The target is a DUF3168 domain-containing protein from Vagococcus.

Target sequence: MEQVNIKAVIVQLLGEFKTDGTLKQVKTDYPKSWNDFPTAIHRTSSKPYFVDADQKELQTQWHITIELYHNKSLTDIVKRISERFNDVRINLSDKDANTANLRRVILEAEFIVDNTLKIVYEK

Starting nanobody binder, numbered sequentially along the chain: QVQLQESGGGLVQPGGSLRLSCAASGTIWFLFYMGWYRQAPGKERELVASITSSGKPKYAESVEGRFTISRDNVKNTLYLQMNSLKPEDTAMYYCRDFIFSSWGQGTQVTVSS

Here is the predicted structure of the unmutated complex.
Amino acid sequence: MEQVNIKAVIVQLLGEFKTDGTLKQVKTDYPKSWNDFPTAIHRTSSKPYFVDADQKELQTQWHITIELYHNKSLTDIVKRISERFNDVRINLSDKDANTANLRRVILEAEFIVDNTLKIVYEK
Amino acid sequence: QVQLQESGGGLVQPGGSLRLSCAASGTIWFLFYMGWYRQAPGKERELVASITSSGKPKYAESVEGRFTISRDNVKNTLYLQMNSLKPEDTAMYYCRDFIFSSWGQGTQVTVSS
Repeated sequence: MEQVNIKAVIVQLLGEFKTDGTLKQVKTDYPKSWNDFPTAIHRTSSKPYFVDADQKELQTQWHITIELYHNKSLTDIVKRISERFNDVRINLSDKDANTANLRRVILEAEFIVDNTLKIVYEK
Repeated sequence: QVQLQESGGGLVQPGGSLRLSCAASGTIWFLFYMGWYRQAPGKERELVASITSSGKPKYAESVEGRFTISRDNVKNTLYLQMNSLKPEDTAMYYCRDFIFSSWGQGTQVTVSS
């Protein structure tokens, strides 16, 4: 049974924003120096949520984090990214990264994927 | 990257019915939010109906009660059942995958006597 790959979805989605110029860089690790803005740093993780008697992972719990950094307002960028995720709640945290007037918004989501029905839901 | 292919359009009389299909293919692993749009000549593209991955629909006021959106996530297919068609429903109809901002090529629906 093929597992839905949410990491690949996030990579492709953020890649579209890089291609259209909304994001200057998309990374999975913090840069050693902050020269490119806006920058997105993303992380995904998963664990089994429901496994049947045959050891098939029928449901997977996913956690995603997208950190956005910019030296200007992030409001429009947050809106454009958040609008793509109508199926799940996106939690926002806005922490002052006040180093060279740097702004940071963290978008975080946790949800369950049913790998058979191809649906997304929350606990 | 997702590729979308609409079908099921055609010529139909007022009061008639059509069923549109949209097959999704390519590197699609999961379809979150999908919708049907339409564009009549000289007008802007407008949202007709949308549906979440779990099947919760929303409709434009002009089509509510007449159109039904549905999806088969296993087949990666989106449907639009159009009943009680009116001449103002004449347009090119497009499906859209919102997570990847993808559009199909469109299928023409023409309602005339």

All structures and binding changes described here are computed predictions, not measurements.

## Step 1: S54R+I99F

S54R lies in the binder's CDR2 loop and I99F in CDR3. Neither original residue has assignable contacts, because the starting design has no reliable placement on the target. The predicted consequence for complex formation is a gain, and the variant becomes the parent sequence.

R54 hydrogen-bonds to the backbone of target D87 and V120 and rests against Y121. F99 lies against target V9, L13, R84 and F85, with its backbone hydrogen-bonded to R84. An aromatic ring plausibly suits this largely hydrophobic patch, although the two replacements share the credit.

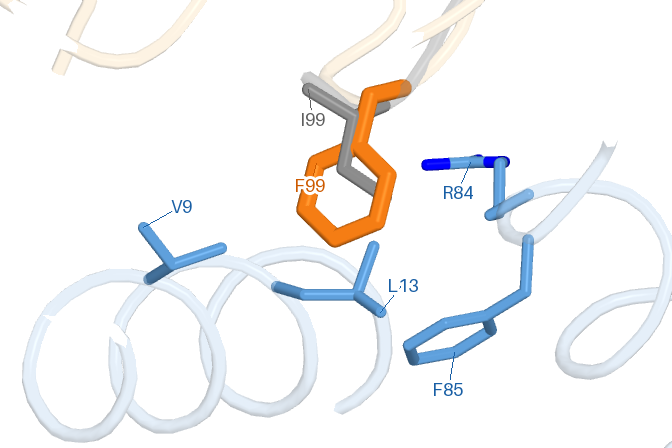
I99F beside target V9, L13, R84 and F85, with the old side chain gray, the new one orange and target residues blue. These views use one predicted model apiece and draw its polar contacts as dashes; the description keeps to bonds found in a majority of the models.

## Step 2: F99S

F99S places a small polar residue where the ring contacts target V9, L13, R84 and F85. With this replacement, binding is expected to decrease relative to the parent sequence, which is retained.

The complex can no longer be modelled with confidence. Serine covers little nonpolar surface, and this single replacement suggests that the phenyl ring anchors the interface.

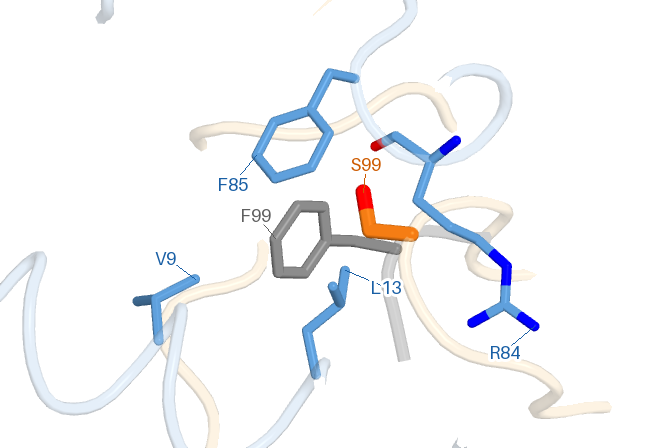
F99S with target V9, L13, R84 and F85.

## Step 3: L31S

L31S alters a CDR1 leucine that leans on target V120. On this prediction, it would leave binding about the same, and it is not adopted.

S31 makes no persistent contact, and binder R54 loses its bond to the target D87 backbone. However, binder F30 now reaches target I6 and V120, and binder F32 reaches V88. These neighbors may compensate for the missing leucine.

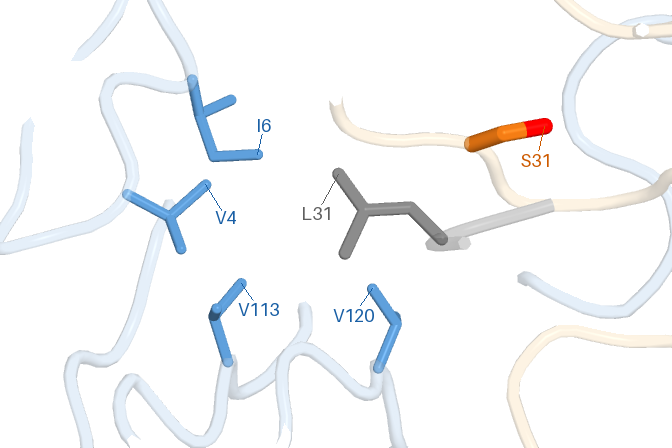
L31S with target V4, I6, V113 and V120.

## Step 4: F99I+S101L

F99I restores the original isoleucine at the target's V9/L13/F85 patch, while S101L removes a CDR3 serine that hydrogen-bonds to target R84. The computed verdict is detrimental, so the parent sequence stands.

No dependable binding mode emerges. A branched aliphatic chain may be a poor substitute for the flat ring, but the loss of the serine hydroxyl could also contribute.

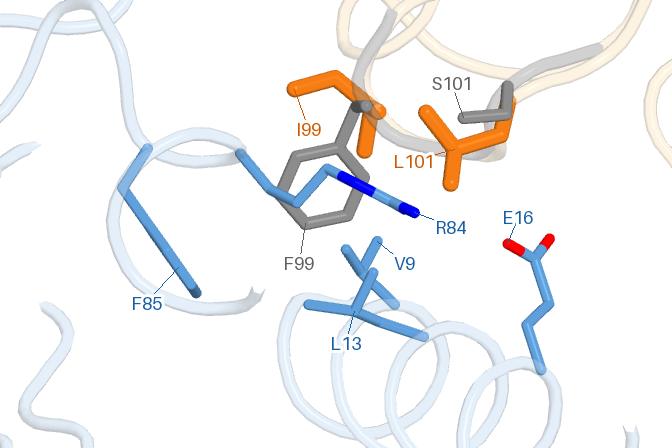
F99I+S101L, overlaid on the parent pose, with target V9, L13, E16, R84 and F85.

## Step 5: F32L+S53N

In CDR1, F32L replaces a ring that only grazes target R84, F85 and D87. In CDR2, S53N replaces a serine that hydrogen-bonds to target D87 through both backbone and side chain. We would expect this variant to bind more strongly than the parent sequence, and both replacements are carried forward.

L32 has no consistent partner, and N53 lightly touches target D87, I119 and V120. Binder R54 also loses its bonds to the backbone of target D87 and V120. These contacts do not explain the gain.

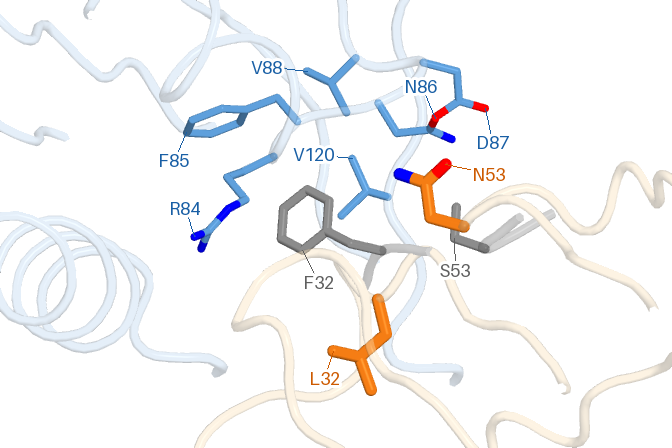
F32L+S53N with target R84, F85, N86, D87, V88 and V120.

## Step 6: Y33F+S101A

Y33F+S101A removes two hydroxyls, one from a CDR1 tyrosine resting on target N86 and one from the serine that now only brushes target R84. The modelled effect on complex formation is a loss, and neither replacement is kept.

F33 makes only marginal contact with N86, while A101 still brushes R84. Looser packing against the target's N86 loop may be responsible, though the two effects cannot be separated.

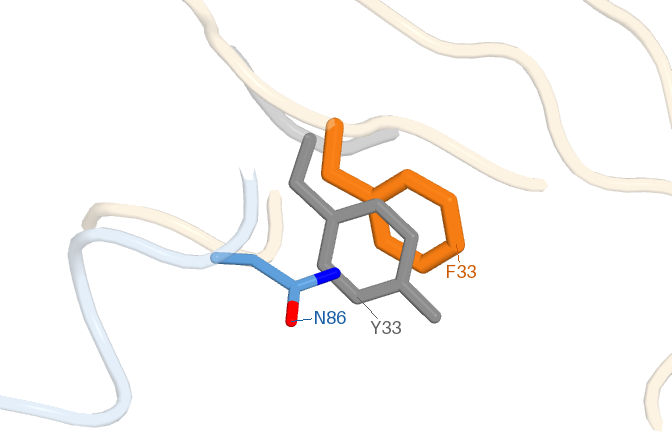
Y33F with target N86.

## Step 7: F99Y+F100L

F99Y+F100L changes adjacent CDR3 rings. F99 occupies the target's V9/L13/R84/F85 patch, and F100 lies along a target helix at V9, Q12, L13 and E16. Binding is expected to fall far below that of the parent sequence, which remains in place.

The binder's position becomes uncertain. Tyrosine brings a hydroxyl to a mostly nonpolar site, and leucine offers the helix less surface than phenylalanine. Either could be costly.

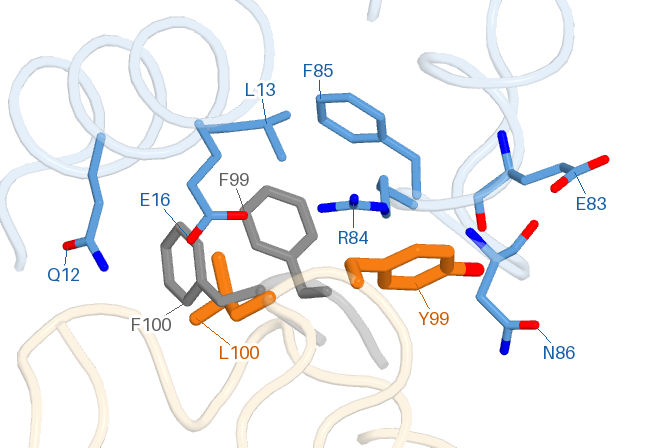
F99Y+F100L, overlaid on the parent pose, with target Q12, L13, E16, R84 and F85.

## Step 8: N53S+R54L

N53S+R54L alters two CDR2 residues that are currently in light contact with the target, N53 with D87, I119 and V120, and R54 with D87, V120 and Y121. As predicted here, the pair would weaken binding, and it is set aside.

S53 only skims target V88, while L54 packs against V120. That hydrophobic contact appears insufficient, perhaps because the exposed backbone of this target strand is better served by long polar side chains.

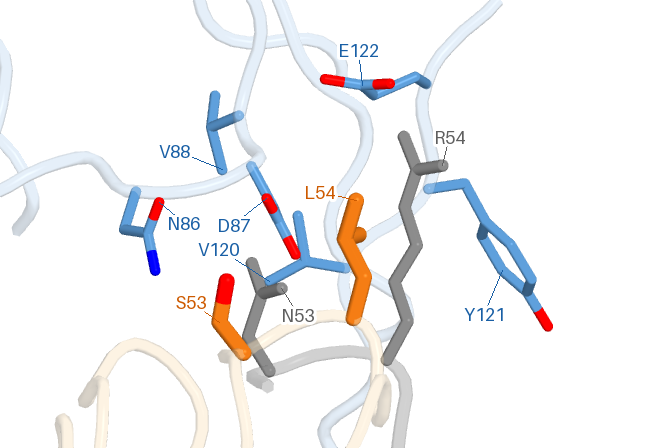
N53S+R54L with target N86, D87, V88, V120 and Y121.

## Step 9: L31T

L31T puts threonine in place of the CDR1 leucine that contacts target V120. The replacement is predicted to be strongly detrimental, and L31 stays.

No convincing complex is obtained. Because serine is tolerated here in step 3, lost hydrophobic contact alone is an incomplete explanation. Threonine's β-branch may disturb the loop, or leucine may matter more now that binder F32, a possible compensator in step 3, has been replaced.

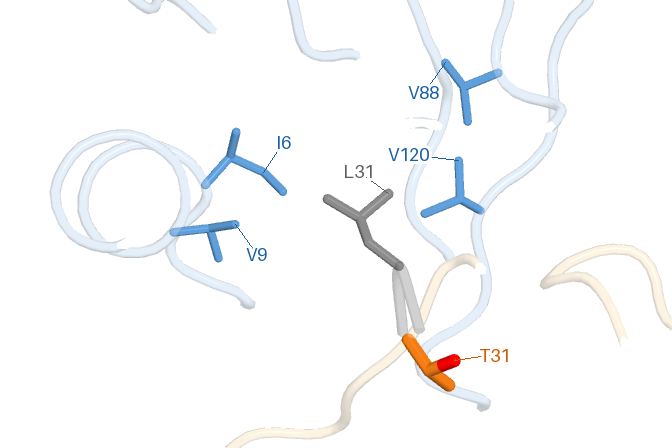
L31T, overlaid on the parent pose, with target I6, V9, V88 and V120.

## Step 10: Y33K

Y33K exchanges the tyrosine lying against target N86 for a flexible, positively charged residue. We would expect stronger binding than with the parent sequence, and this variant takes its place.

K33 preserves the packing against N86 and adds a hydrogen bond to it from its own backbone. Binder N53 also gains a bond from its backbone to target D87 and settles against V120. No salt bridge appears, so the likely benefit is a closer fit of CDR1 and CDR2 to the target's N86–D87 loop.

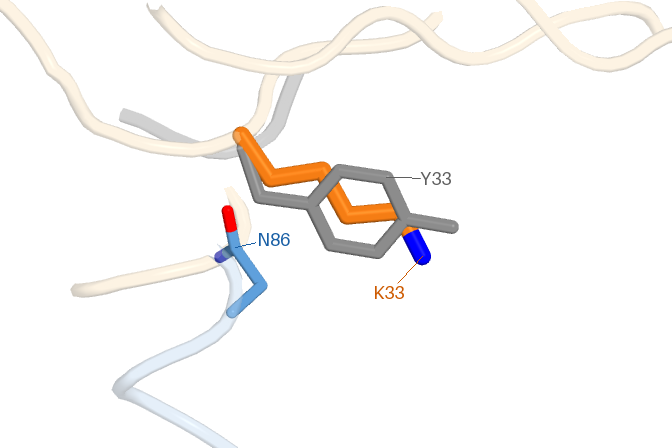
Y33K with target N86.

## Step 11: F99Y

F99Y alone adds a hydroxyl to the ring seated among target V9, L13, R84 and F85. The computed consequence is a large loss in complex formation, so F99 is retained.

The variant lacks a well-defined binding mode, showing that this replacement is disruptive even with F100 intact. The site probably has no room or polar partner for the hydroxyl. Together with the serine and isoleucine variants, this points to a specific preference for phenylalanine.

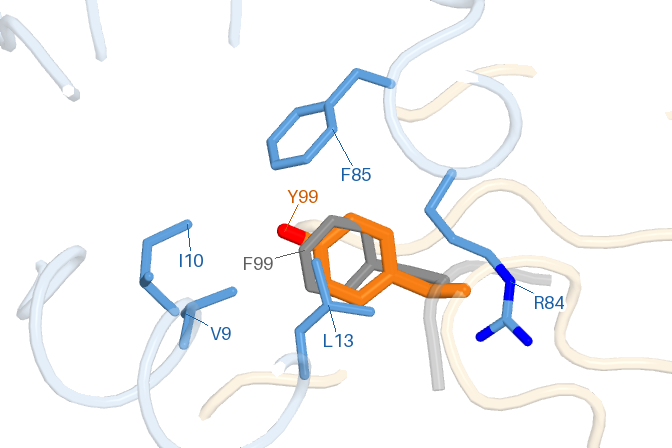
F99Y with target V9, I10, L13, R84 and F85.

## Step 12: L32F+S101G

L32F restores the original ring where leucine now contacts target V120, and S101G removes the side chain that grazes target R84. Binding is expected to decrease relative to the parent sequence, and the pair is discarded.

F32 makes only slight contact with target D87, and G101 has no stable partner. Binder F100 loses target V9, although the backbone of binder Q1 gains a hydrogen bond to target Q12. Leucine may fit better beside V120, or glycine may loosen CDR3.

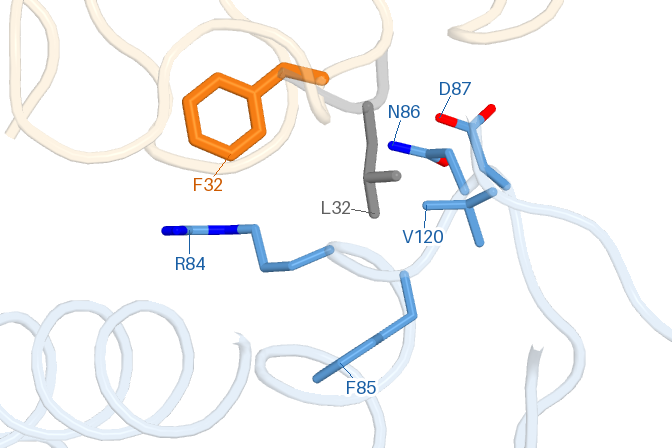
L32F with target R84, F85, N86, D87 and V120.

## Step 13: W29G+F30I

W29G+F30I removes two aromatic side chains from CDR1. W29 has only glancing contact with target V4 and V9, whereas F30 packs against target V4, V113, K118 and V120. On this prediction, binding would become much stronger, and the variant is the new parent sequence.

G29 lies lightly against target V4 and K118, and I30 packs against V4, K118 and I119. Binder I28 gains contact with target Q12, and the backbone of binder K33 bonds to target D87. Shedding bulk may let CDR1 sit more closely between the target's helix and strand, though neither replacement is tested alone.

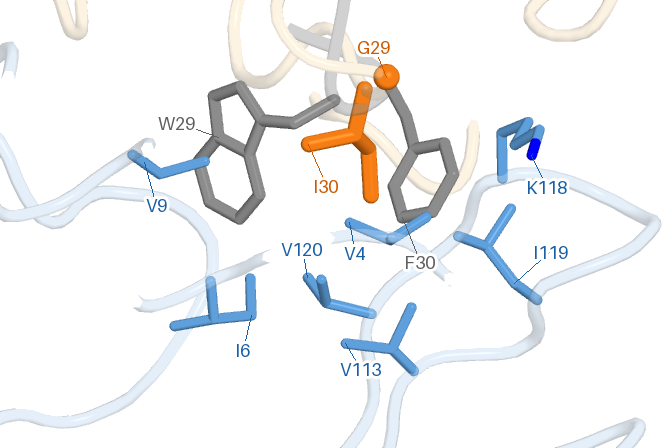
W29G+F30I with target V4, V9, V113, K118, I119 and V120.

## Step 14: G29R

G29R introduces a long, charged side chain where glycine skims target V4 and K118. The modelled outcome is strongly detrimental, and G29 is kept.

The binder shifts on the target. R29 forms backbone-to-backbone hydrogen bonds with target K118 and V120 and contacts I119, while binder L31 also engages this strand. Meanwhile, binder I28 moves from target V9 and Q12 to V4, and binder I30 loses V4. The new bonds seemingly fail to offset the displaced packing, consistent with a preference for little bulk at position 29.

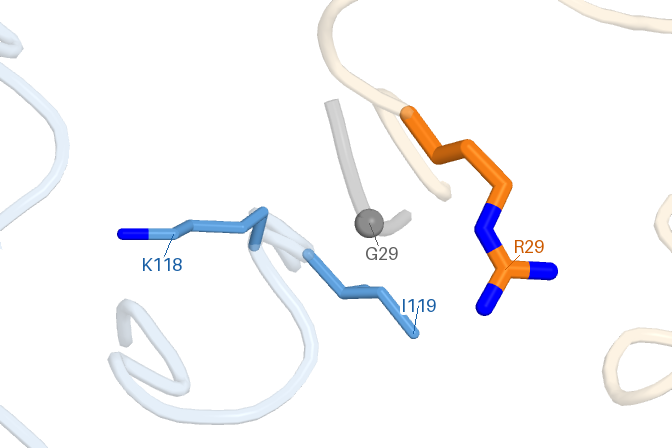
G29R with target K118 and I119, the parent binder overlaid on the variant's pose.

## Step 15: N53G+S101Q

N53G removes an asparagine that now packs against target D87, I119 and V120 and hydrogen-bonds to the backbone of K118 and V120. S101Q lengthens the residue beside target R84. We would expect much weaker binding than with the parent sequence, which is unchanged.

G53 retains only the bond from its backbone to D87. Q101 packs against and hydrogen-bonds to R84, and binder I30 gains target V113 and V120. However, binder I28 loses target V9 and Q12, and binder L32 loses D87. Removing the amide that grips the target strand is a plausible cause, although Q101 may contribute.

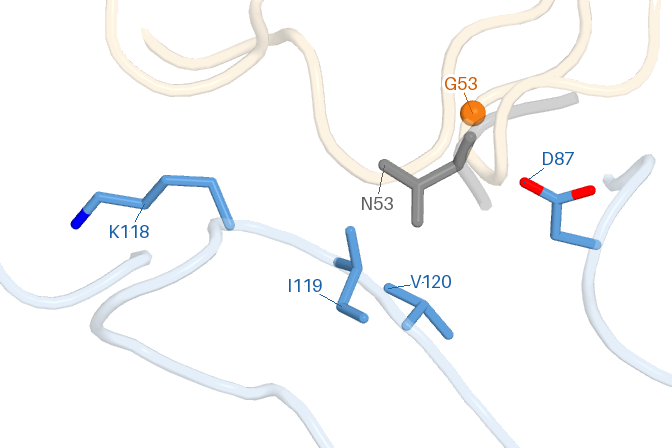
N53G with target D87, K118, I119 and V120.

## Step 16: I30V+S101R

I30V shortens the side chain lying against target V4, K118 and I119, and S101R puts a positive charge where serine brushes target R84. The predicted result is a large loss in complex formation, and neither replacement is adopted.

V30 has no lasting target contact. R101 forms a salt bridge with target E83 but also presses against the like-charged R84. Binder Q1 gains a bond to target Q12, while binder I28 loses Q12 and binder L32 loses D87 and V120. Diminished CDR1 packing and charge repulsion may both outweigh the new interactions.

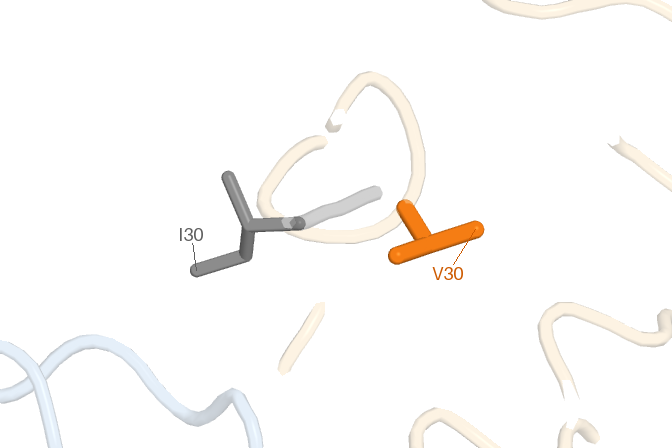
I30V, with the parent binder overlaid on the variant's pose and no target residue near enough to draw.

## Step 17: N53L+F98D

N53L substitutes a similarly sized nonpolar residue for the asparagine bonded to the backbone of target K118 and V120. F98D puts a negative charge in CDR3, where the ring lightly touches target R84 and N86. Binding is expected to drop sharply, and the parent sequence is retained.

The binder cannot be reliably positioned. Leucine cannot reproduce the amide's hydrogen bonds, and aspartate may destabilize CDR3, but their separate roles are unresolved.

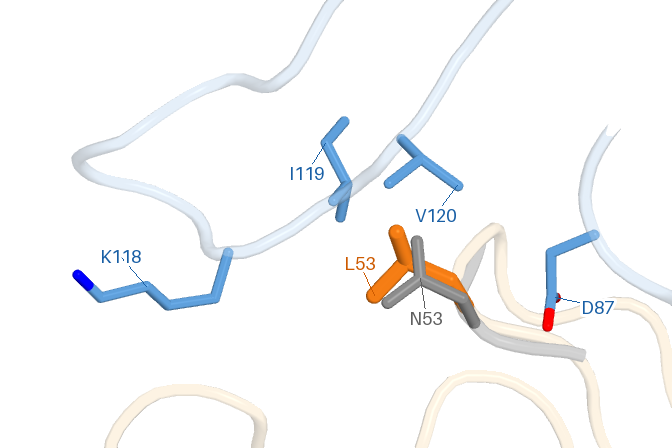
N53L, overlaid on the parent pose, with target D87, K118, I119 and V120.

## Final design and target preferences

The best design carries W29G+F30I+F32L+Y33K+S53N+S54R+I99F. It is predicted to bind far better than the starting nanobody, and its interface is modelled with confidence.

Final sequence: QVQLQESGGGLVQPGGSLRLSCAASGTIGILLKMGWYRQAPGKERELVASITNRGKPKYAESVEGRFTISRDNVKNTLYLQMNSLKPEDTAMYYCRDFFFSSWGQGTQVTVSS

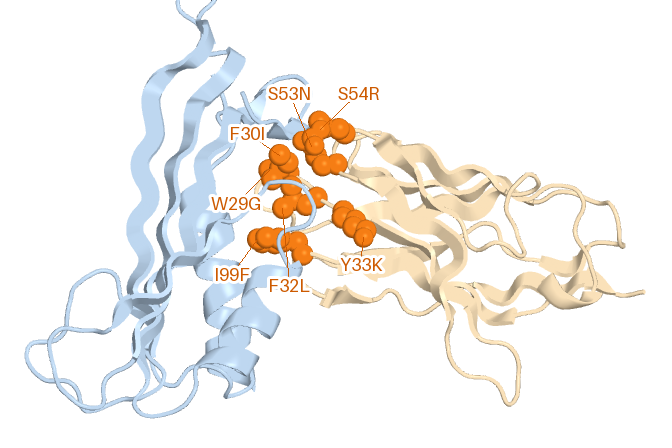
The final complex, with the target pale blue, the binder pale orange and side chains that differ from the start shown as orange spheres.

The predictions favor hydrophobic coverage of the target helix spanning A8 to E16, supplied by binder I28, F99 and F100. The clearest preference is for phenylalanine at position 99, against target V9, L13, R84 and F85.

Along the target's K118–Y121 strand and N86–D87 loop, they favor polar groups that bond to the backbone. Binder N53 and R54 provide these, joined by framework N73 at target K118, while binder K33 rests against target N86. In CDR1, the favored combination is glycine at 29 with aliphatic residues at 30 to 32, where I30 contacts target V4, K118 and I119, and L32 contacts D87 and V120.

The predictions argue against serine or tyrosine at binder position 99, arginine at 29 and, in the background tested, threonine at 31. Variants that replace N53 or S101 also fare worse, although each carries a second replacement. Extra hydrogen bonds or a salt bridge bring no predicted advantage in these variants when CDR1 packing is lost along the way.